# Nanobody substitutions against a deazaflavin-dependent oxidoreductase

The target is a bacterial deazaflavin-dependent oxidoreductase of the nitroreductase family.

Target sequence: MPVRAMAAGSGRDHSAGLRSAAMTNESSQESSQKGLSQKVEMEWETPSHDQIIEISRGHVMGMEMSDDDAVWCVAGMHHVLLHTIGRRSGDEHKVALPFWRDADGHRIVVGSFAGSTSDPSWVLNLRNREANPRVKVRIQGGMFWSEHVVLDGGPERDALWAALLEDRAWYADYQAKTDRVIPLVRLAETEAITD

Starting nanobody, numbered sequentially along the chain: QVQLVESGGGLVQPGGSLRLSCAASGFSIRGSFMIWVRQAPGKGPEWIAYIFGPVDFIRDDSTKGRFTISRDNAKNTLYLQMTSLKPEDTALYYCARVDLYANGKLYRGPGTQVTVSS

Modelled complex:
């Protein structure tokens, strides 16, 4: 899911409303036609599912090949590259995710999947603690192991969700599309990986 | 206002070369996720090359080293260099900007026709 979802911690992020993510939800609004009076607008099209997969792959490849802000800070949101082990395949999987920082400075990634009725595969992989007792997280300019915590519900999750919504109100729209409780995942820096 | 305009297509013999251009206005290519796509008659669109920020890569195995993507940030223009052209490369070629904010919405130009024929 191409990005849209998320933040660099504490409100220093100025990506007002230009945001994205995590989803295959398009049938989004037709852009305002005010611009038609100026010139022919560029055609747009909603990508298919296969094209979204390719877009996501391109983003991951860009992150692996460059530390440039254009790749790592999309929509004003900093991203991580999360590595998981497939719960069924045993293969390594990589996903680009925007993160939000909680009050303690921990990176939180959100399993919103654009309000889909199902959790994204990377969340399902993280729940398999046997295959994923800790995970490798790449950040801009660094990498660490995380003994991640999946917050599927309860008071801690709900408090974090409320704080997230103060910063990123659009997550409420995703929650409104589904009956599932959108999980949060804390990616604490357990051990730096130095080269 | 945002525009993409492709050029450089035309009729070329097998084995020939062409360089396609995609001139952008209203936004900067430097910070954008851009792609080259081709669509042959009767076939679906085929994504062949990507560029994202300072990184470029070729996606389509069928081009196997015959195509190169590049850009000139000062001219705000994306290029596709095509060599060793074959009849099966005949297609409408267009560039597109991927808007990661709008769920991957694609903004494309009208395209330029490449016809490879004896």
């Amino acid at each position: 899911m191409p990005v849209r979802a998320m933040a660099a911690g504490s409100g220093r992020d100025h990506s007002a409303g230009l945001r994205s993510a995590a989803m295959t939800n398009e049938s989004s609004q037709e852009s305002s036609q005010k611009g038609l009076s100026q010139k022919v607008e560029m055609e747009w099209e909603t990508p298919s599912h296969d094209q979204i997969i390719e877009i996501s792959r391109g983003h991951v490849m860009g992150m692996e090949m460059s530390d440039d802000d254009a790749v790592w800070c999309v929509a004003g949101m900093h991203h991580v590259l999360l590595h998981t082990i497939g719960r069924r395949s045993g293969d390594e999987h990589k996903v680009a995710l925007p993160f939000w920082r909680d009050a303690d400075g921990h990176r939180i990634v959100v399993g919103s999947f654009a309000g889909s009725t199902s959790d994204p595969s990377w969340v399902l992989n993280l729940r398999n603690r046997e295959a994923n007792p800790r995970v490798k997280v790449r950040i801009q300019g660094g990498m660490f192991w995380s003994e991640h915590v999946v917050l599927d519900g309860g008071p801690e999750r709900d408090a974090l969700w409320a704080a997230l919504l103060e910063d990123r109100a659009w997550y409420a729209d995703y929650q409104a599309k589904t009956d599932r409780v959108i999980p949060l995942v804390r990616l604490a820096e357990t051990e730096a990986i130095t080269d | 206002q945002v525009q993409l305009v492709e050029s450089g297509g035309g009729l070329v013999q097998p084995g020939g070369s062409l360089r396609l251009s995609c001139a952008a206005s209203g936004f900067s290519i430097r910070g954008s996720f851009m792609i080259w796509v081709r669509q042959a008659p009767g076939k679906g669109p085929e994504w062949i090359a990507y560029i994202f920020g300072p990184v470029d890569f070729i996606r389509d195995d069928s081009t196997k080293g015959r195509f190169t993507i590049s850009r000139d940030n000062a001219k705000n223009t994306l290029y596709l260099q095509m060599t060793s052209l074959k009849p099966e490369d005949t297609a409408l070629y267009y560039c597109a900007r991927v808007d990661l904010y709008a769920n991957g919405k694609l903004y494309r130009g009208p395209g330029t026709q490449v016809t490879v024929s004896s």

All structures and outcomes here come from computed predictions rather than measurements.

## Trial 1: Glutamine in place of Phe52, asparagine in place of Ala102

The predicted verdict on glutamine at 52 in CDR2 and asparagine at 102 in CDR3 is reduced binding. In the starting design, Phe52 rests against the target's His59 and Val71, while Ala102 only grazes the target. The variant cannot be placed reliably, so neither substitution can be singled out. The starting design remains the reference, the best design so far.

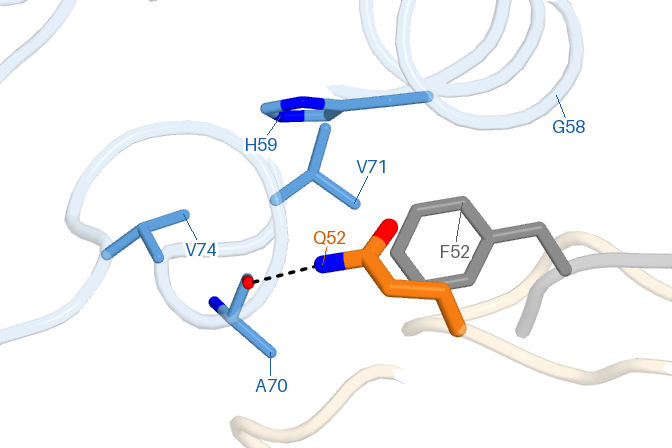
Glutamine in place of Phe52 near target His59 and Val71, with the old side chain gray, the new one orange and target residues blue. Here and below, any dashes link polar atoms that lie close in one sampled model; the text follows the consensus of the predictions, so the two can differ.

## Trial 2: Leucine in place of Phe52

With leucine at 52, the nanobody is predicted to be a far better binder than the reference. Leucine touches the same target residues, His59 and Val71, but the pose shifts. The binder's Phe33 now meets target His59, its Tyr101 hydrogen-bonds to that histidine, and its Leu100 reaches target Ile52. A smaller hydrophobic side chain may let the surrounding loops settle more closely. This variant becomes the reference.

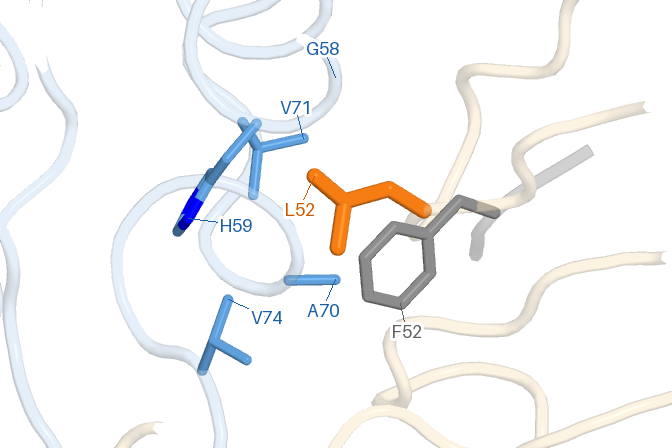
Leucine in place of Phe52, with target His59, Val71 and Val74.

## Trial 3: Proline in place of Ala102

Proline at 102 makes essentially no difference to modelled complex formation. Alanine's backbone hydrogen bond to target Trp170 gives way to packing against the same residue. The binder's Tyr101 gains contact with target Met77 but loses its hydrogen bond to target His59. Gains and losses may roughly cancel, and alanine stays.

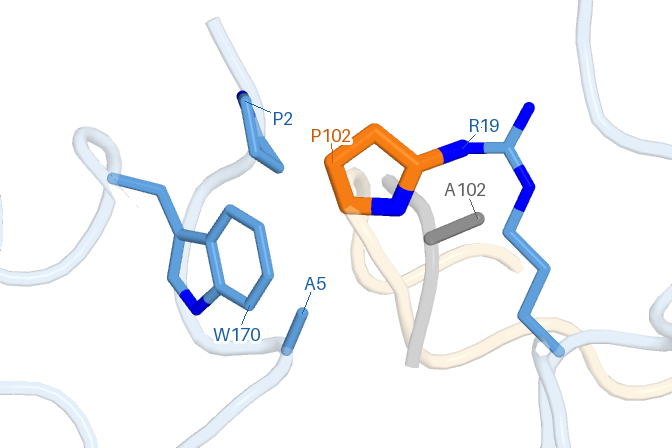
Proline in place of Ala102 near target Trp170, with the old binder laid onto the new pose.

## Trial 4: Tyrosine in place of Leu106

The computed verdict on tyrosine at 106, in CDR3, is greatly reduced binding. Leucine lies against the target's Pro47 and Ile55 and forms a backbone-to-backbone hydrogen bond with its Glu45. Tyrosine loses all three interactions and merely leans on that glutamate. Its larger ring probably fits poorly enough to pull the two backbones apart.

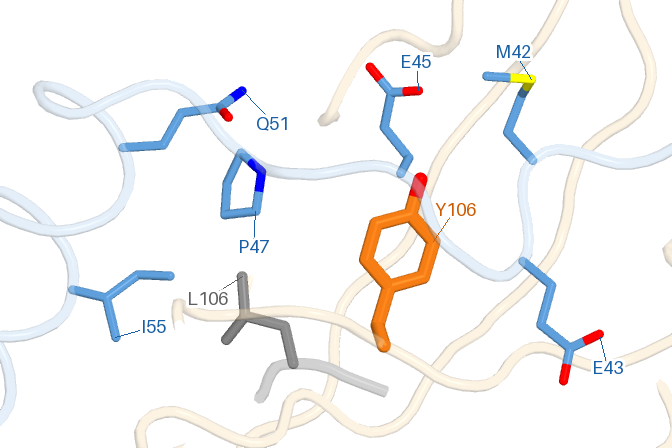
Tyrosine in place of Leu106, with target Glu45, Pro47 and Ile55.

## Trial 5: Tyrosine in place of Gly53

The variant with tyrosine at 53, in CDR2, is predicted to bind worse than the reference. Glycine only brushes target Ala70, whereas tyrosine reaches target Asp68. Its binder neighbors pay for the shift in pose: Leu52, Pro54 and Val55 lose the target's Val71, Asp68 and Met65, respectively. The new contact seems to unsettle the whole loop.

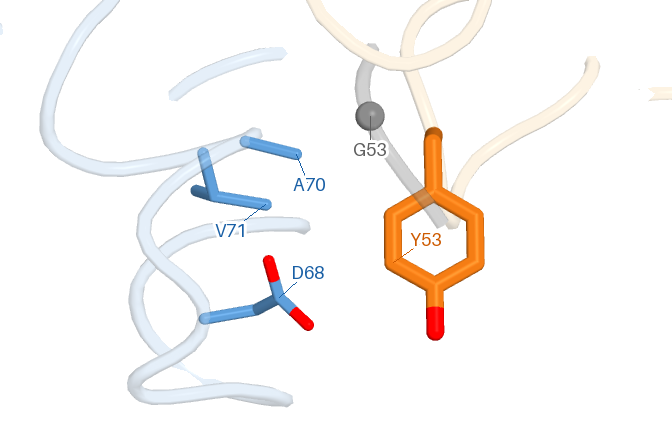
Tyrosine in place of Gly53, with target Asp68, Ala70 and Val71.

## Trial 6: Aspartate in place of Gly104, glutamine in place of Leu106

Aspartate at 104 and glutamine at 106 bring a large predicted loss in complex formation. The backbone of Gly104 hydrogen-bonds to target Tyr174, but aspartate finds no lasting partner. Glutamine gives up leucine's hydrophobic contacts and its backbone bond to target Glu45. Both CDR3 positions lose their hold, so either substitution could be responsible.

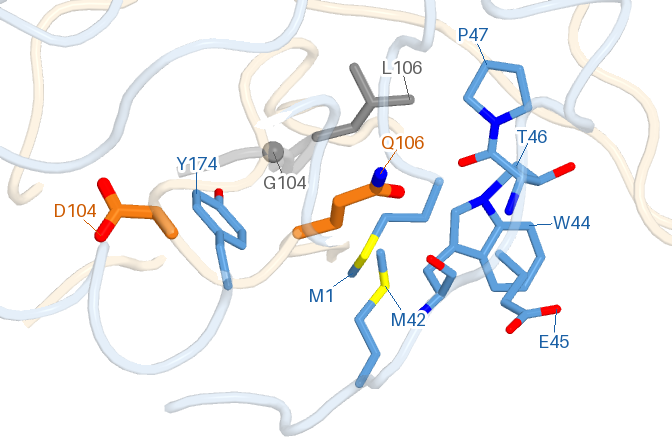
Aspartate in place of Gly104 and glutamine in place of Leu106, with target Glu45, Pro47 and Tyr174.

## Trial 7: Proline in place of Leu100

For proline at 100, in CDR3, the predicted verdict is reduced binding. Leucine covers the target's Ile52 and Ile55 and makes a backbone hydrogen bond to its Tyr174. Proline sits against target Val74 and Ala75 instead, and the binder's Tyr101 loses target His59 and Val74. The rigid ring likely redirects the loop as well as shortening its hydrophobic reach.

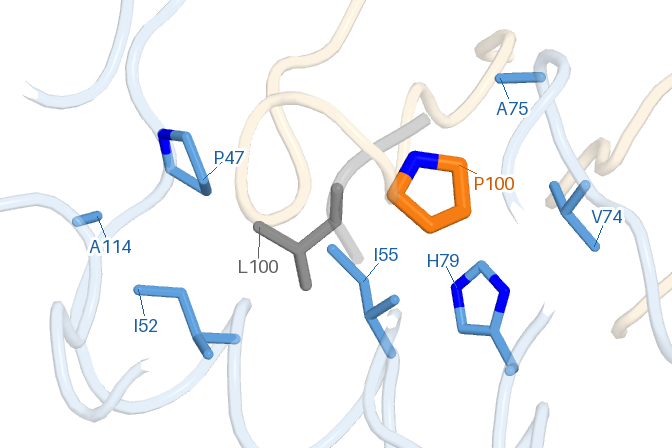
Proline in place of Leu100, with target Ile52, Ile55, Val74 and Ala75.

## Trial 8: Tyrosine in place of Asp56, glutamate in place of Ile58

With tyrosine at 56 and glutamate at 58, the nanobody is expected to be a better binder than the reference. Neither of the old CDR2 residues touches the target consistently. Now Tyr56 lies against target Ala21 and pairs backbones with it, while Glu58 pairs backbones with target Arg19.

Because these hydrogen bonds use main-chain atoms, the side chains may help indirectly, by accommodating the target's N-terminal stretch alongside CDR2. Their contributions cannot be separated, and both join Leu52 in the reference.

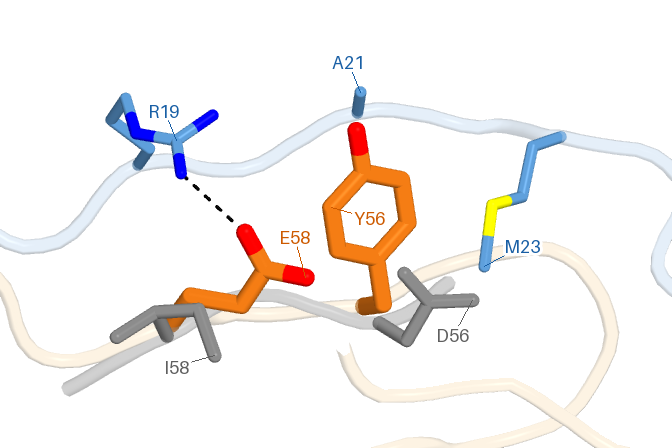
Tyrosine in place of Asp56 and glutamate in place of Ile58 near target Arg19 and Ala21, with the old binder laid onto the new pose.

## Trial 9: Phenylalanine in place of Leu52

Returning phenylalanine to 52 causes a large loss in modelled complex formation. The ring keeps leucine's contacts with target His59, Val71 and Val74 but misses Ala70, and the binder's Phe33 comes away from target His59. Leucine has now outranked phenylalanine in two backgrounds, suggesting that shape matters here beyond hydrophobicity.

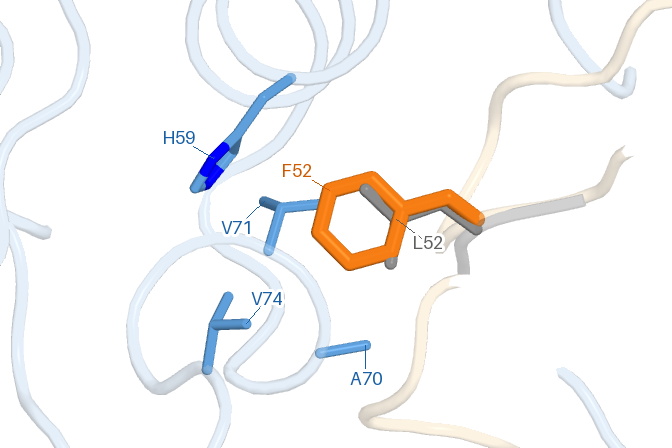
Phenylalanine in place of Leu52 near target His59, Ala70, Val71 and Val74, with the old binder laid onto the new pose.

## Trial 10: Leucine in place of Pro54, arginine in place of Lys105

The computed verdict on leucine at 54 in CDR2 and arginine at 105 in CDR3 is reduced binding. Proline pairs backbones with target Met23 and touches target Asp68. Leucine instead touches target Asn25 and makes a backbone hydrogen bond to that aspartate. Arginine, like lysine, rests on target Trp44. The binder's Leu100 also loses target Ile55, which may matter, though neither substitution is tested alone.

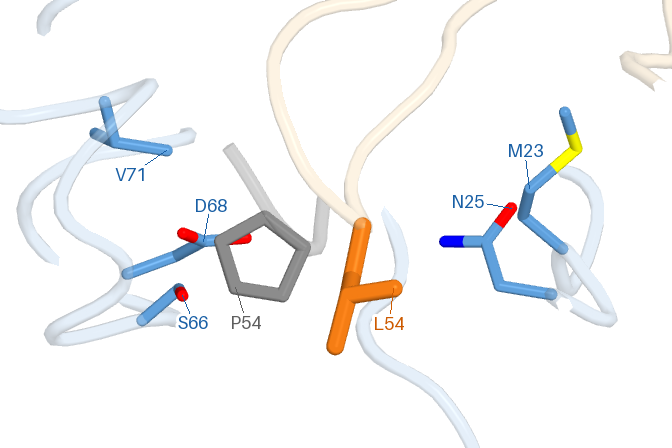
Leucine in place of Pro54, with target Met23, Asn25 and Asp68.

## Trial 11: Asparagine in place of Phe57

The variant with asparagine at 57, in CDR2, is predicted to be a worse binder than the reference. Phenylalanine contacts the target's Ser20 and covers Gly58 and Met61 on a target helix. Asparagine instead hydrogen-bonds to the backbone of target Pro2 and touches target Val3. Its neighbors also gain backbone bonds, but these apparently cannot replace an aromatic face on the helix.

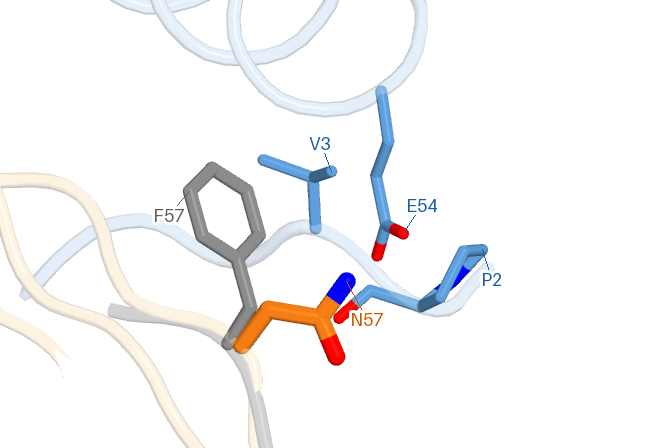
Asparagine in place of Phe57 near target Pro2 and Val3, with the old binder laid onto the new pose.

## Trial 12: Asparagine in place of Gly53

Asparagine at 53 brings a large predicted loss in complex formation. Glycine has only its glancing contact with target Ala70, and the variant yields no dependable pose, so contacts cannot explain the result.

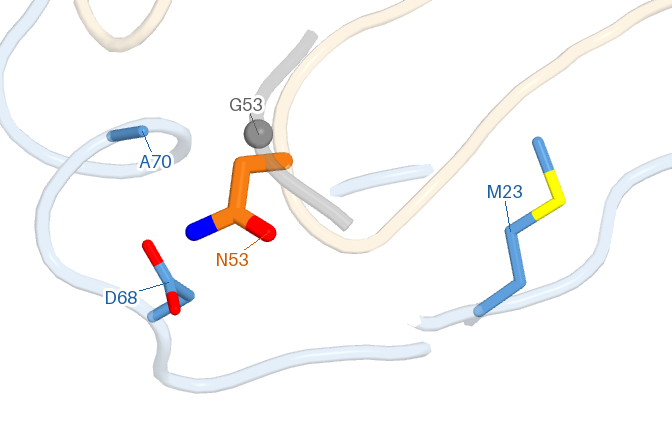
Asparagine in place of Gly53 near target Asp68 and Ala70, with the variant laid onto the earlier design's pose.

## Trial 13: Leucine in place of Pro54, aspartate in place of Phe57

For leucine at 54 with aspartate at 57, the predicted verdict is sharply reduced binding. The variant's placement is too uncertain to show new contacts. Putting a charge where phenylalanine covers target Gly58 and Met61 is plausibly costly, but losing proline's restraint on the loop could also contribute.

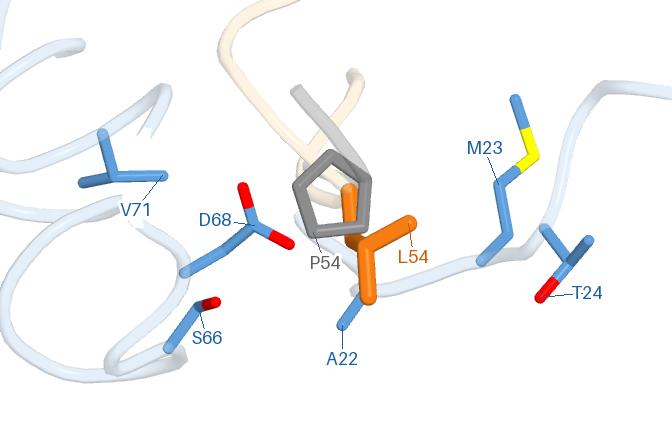
Leucine in place of Pro54 near target Met23 and Asp68, with the variant laid onto the earlier design's pose.

## Trial 14: Alanine in place of Gly53

With alanine at 53, the nanobody is expected to bind far worse than the reference. Where glycine skims target Ala70, alanine gains a backbone bond to target Val71, but the pose shifts and the binder's Leu52 loses target Ala70. Small, polar and aromatic replacements all fare poorly, which suggests that the loop needs glycine's backbone freedom.

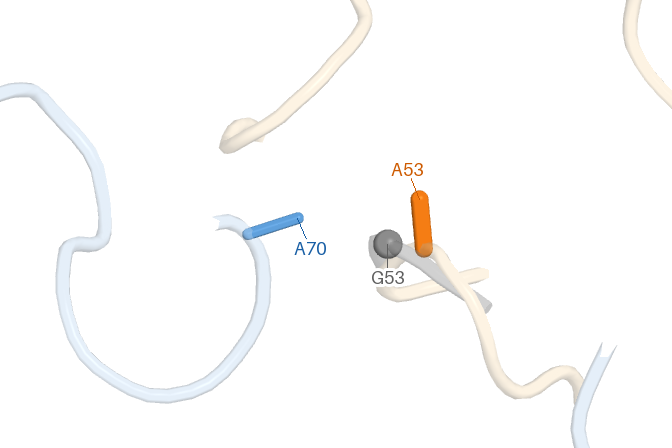
Alanine in place of Gly53 near target Ala70, with the old binder laid onto the new pose.

## Trial 15: Leucine in place of Val98

Leucine at 98, in CDR3, brings a large predicted gain in complex formation. Both side chains touch target Ile55, but the longer leucine may fill the space beside it better. As the pose adjusts, the binder's Ile35 also reaches that isoleucine, and its Gly31 pairs backbones with target Ala75. The gain comes despite binder Gly104 losing its bond to target Tyr174, and Leu98 is kept.

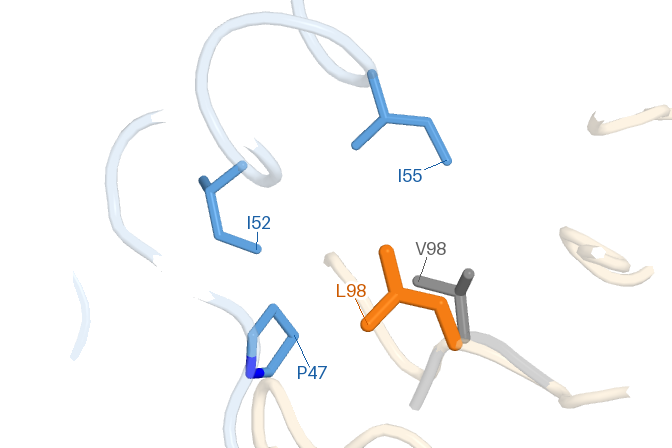
Leucine in place of Val98 near target Pro47, Ile52 and Ile55, with the old binder laid onto the new pose.

## What the predictions favor

The best design carries Leu52, Tyr56, Glu58 and Leu98. Its interface is confidently modelled, and it is predicted to bind far better than the starting nanobody.

Final sequence: QVQLVESGGGLVQPGGSLRLSCAASGFSIRGSFMIWVRQAPGKGPEWIAYILGPVYFERDDSTKGRFTISRDNAKNTLYLQMTSLKPEDTALYYCARLDLYANGKLYRGPGTQVTVSS

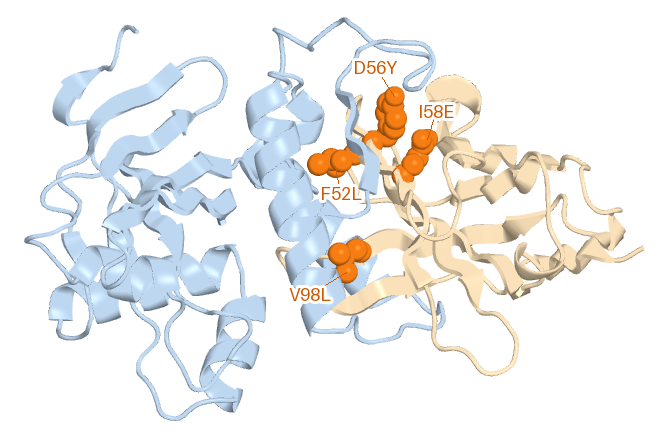
The final complex, with the target pale blue, the binder pale orange and side chains that differ from the start as orange spheres.

The predictions favor well-fitted aliphatic side chains on the target's hydrophobic patches. Binder leucines at 98 and 100 meet target Ile55, one at 52 meets target Ala70, Val71 and Val74, and one at 106 rests on target Pro47 while pairing backbones with target Glu45.

In CDR2, they favor glycine at 53, an aromatic ring at 57, and Tyr56 together with Glu58. In the final model, that pair runs along target Met6 and Arg4, and the glutamate forms salt bridges with target Arg4 and Arg12. These N-terminal partners change between models, so the exact pairing is less certain.

The changes to avoid are aromatic rings at 52 or 106, proline at 100, a small polar residue at 57 and added side chains at 53, even when they offer a new contact.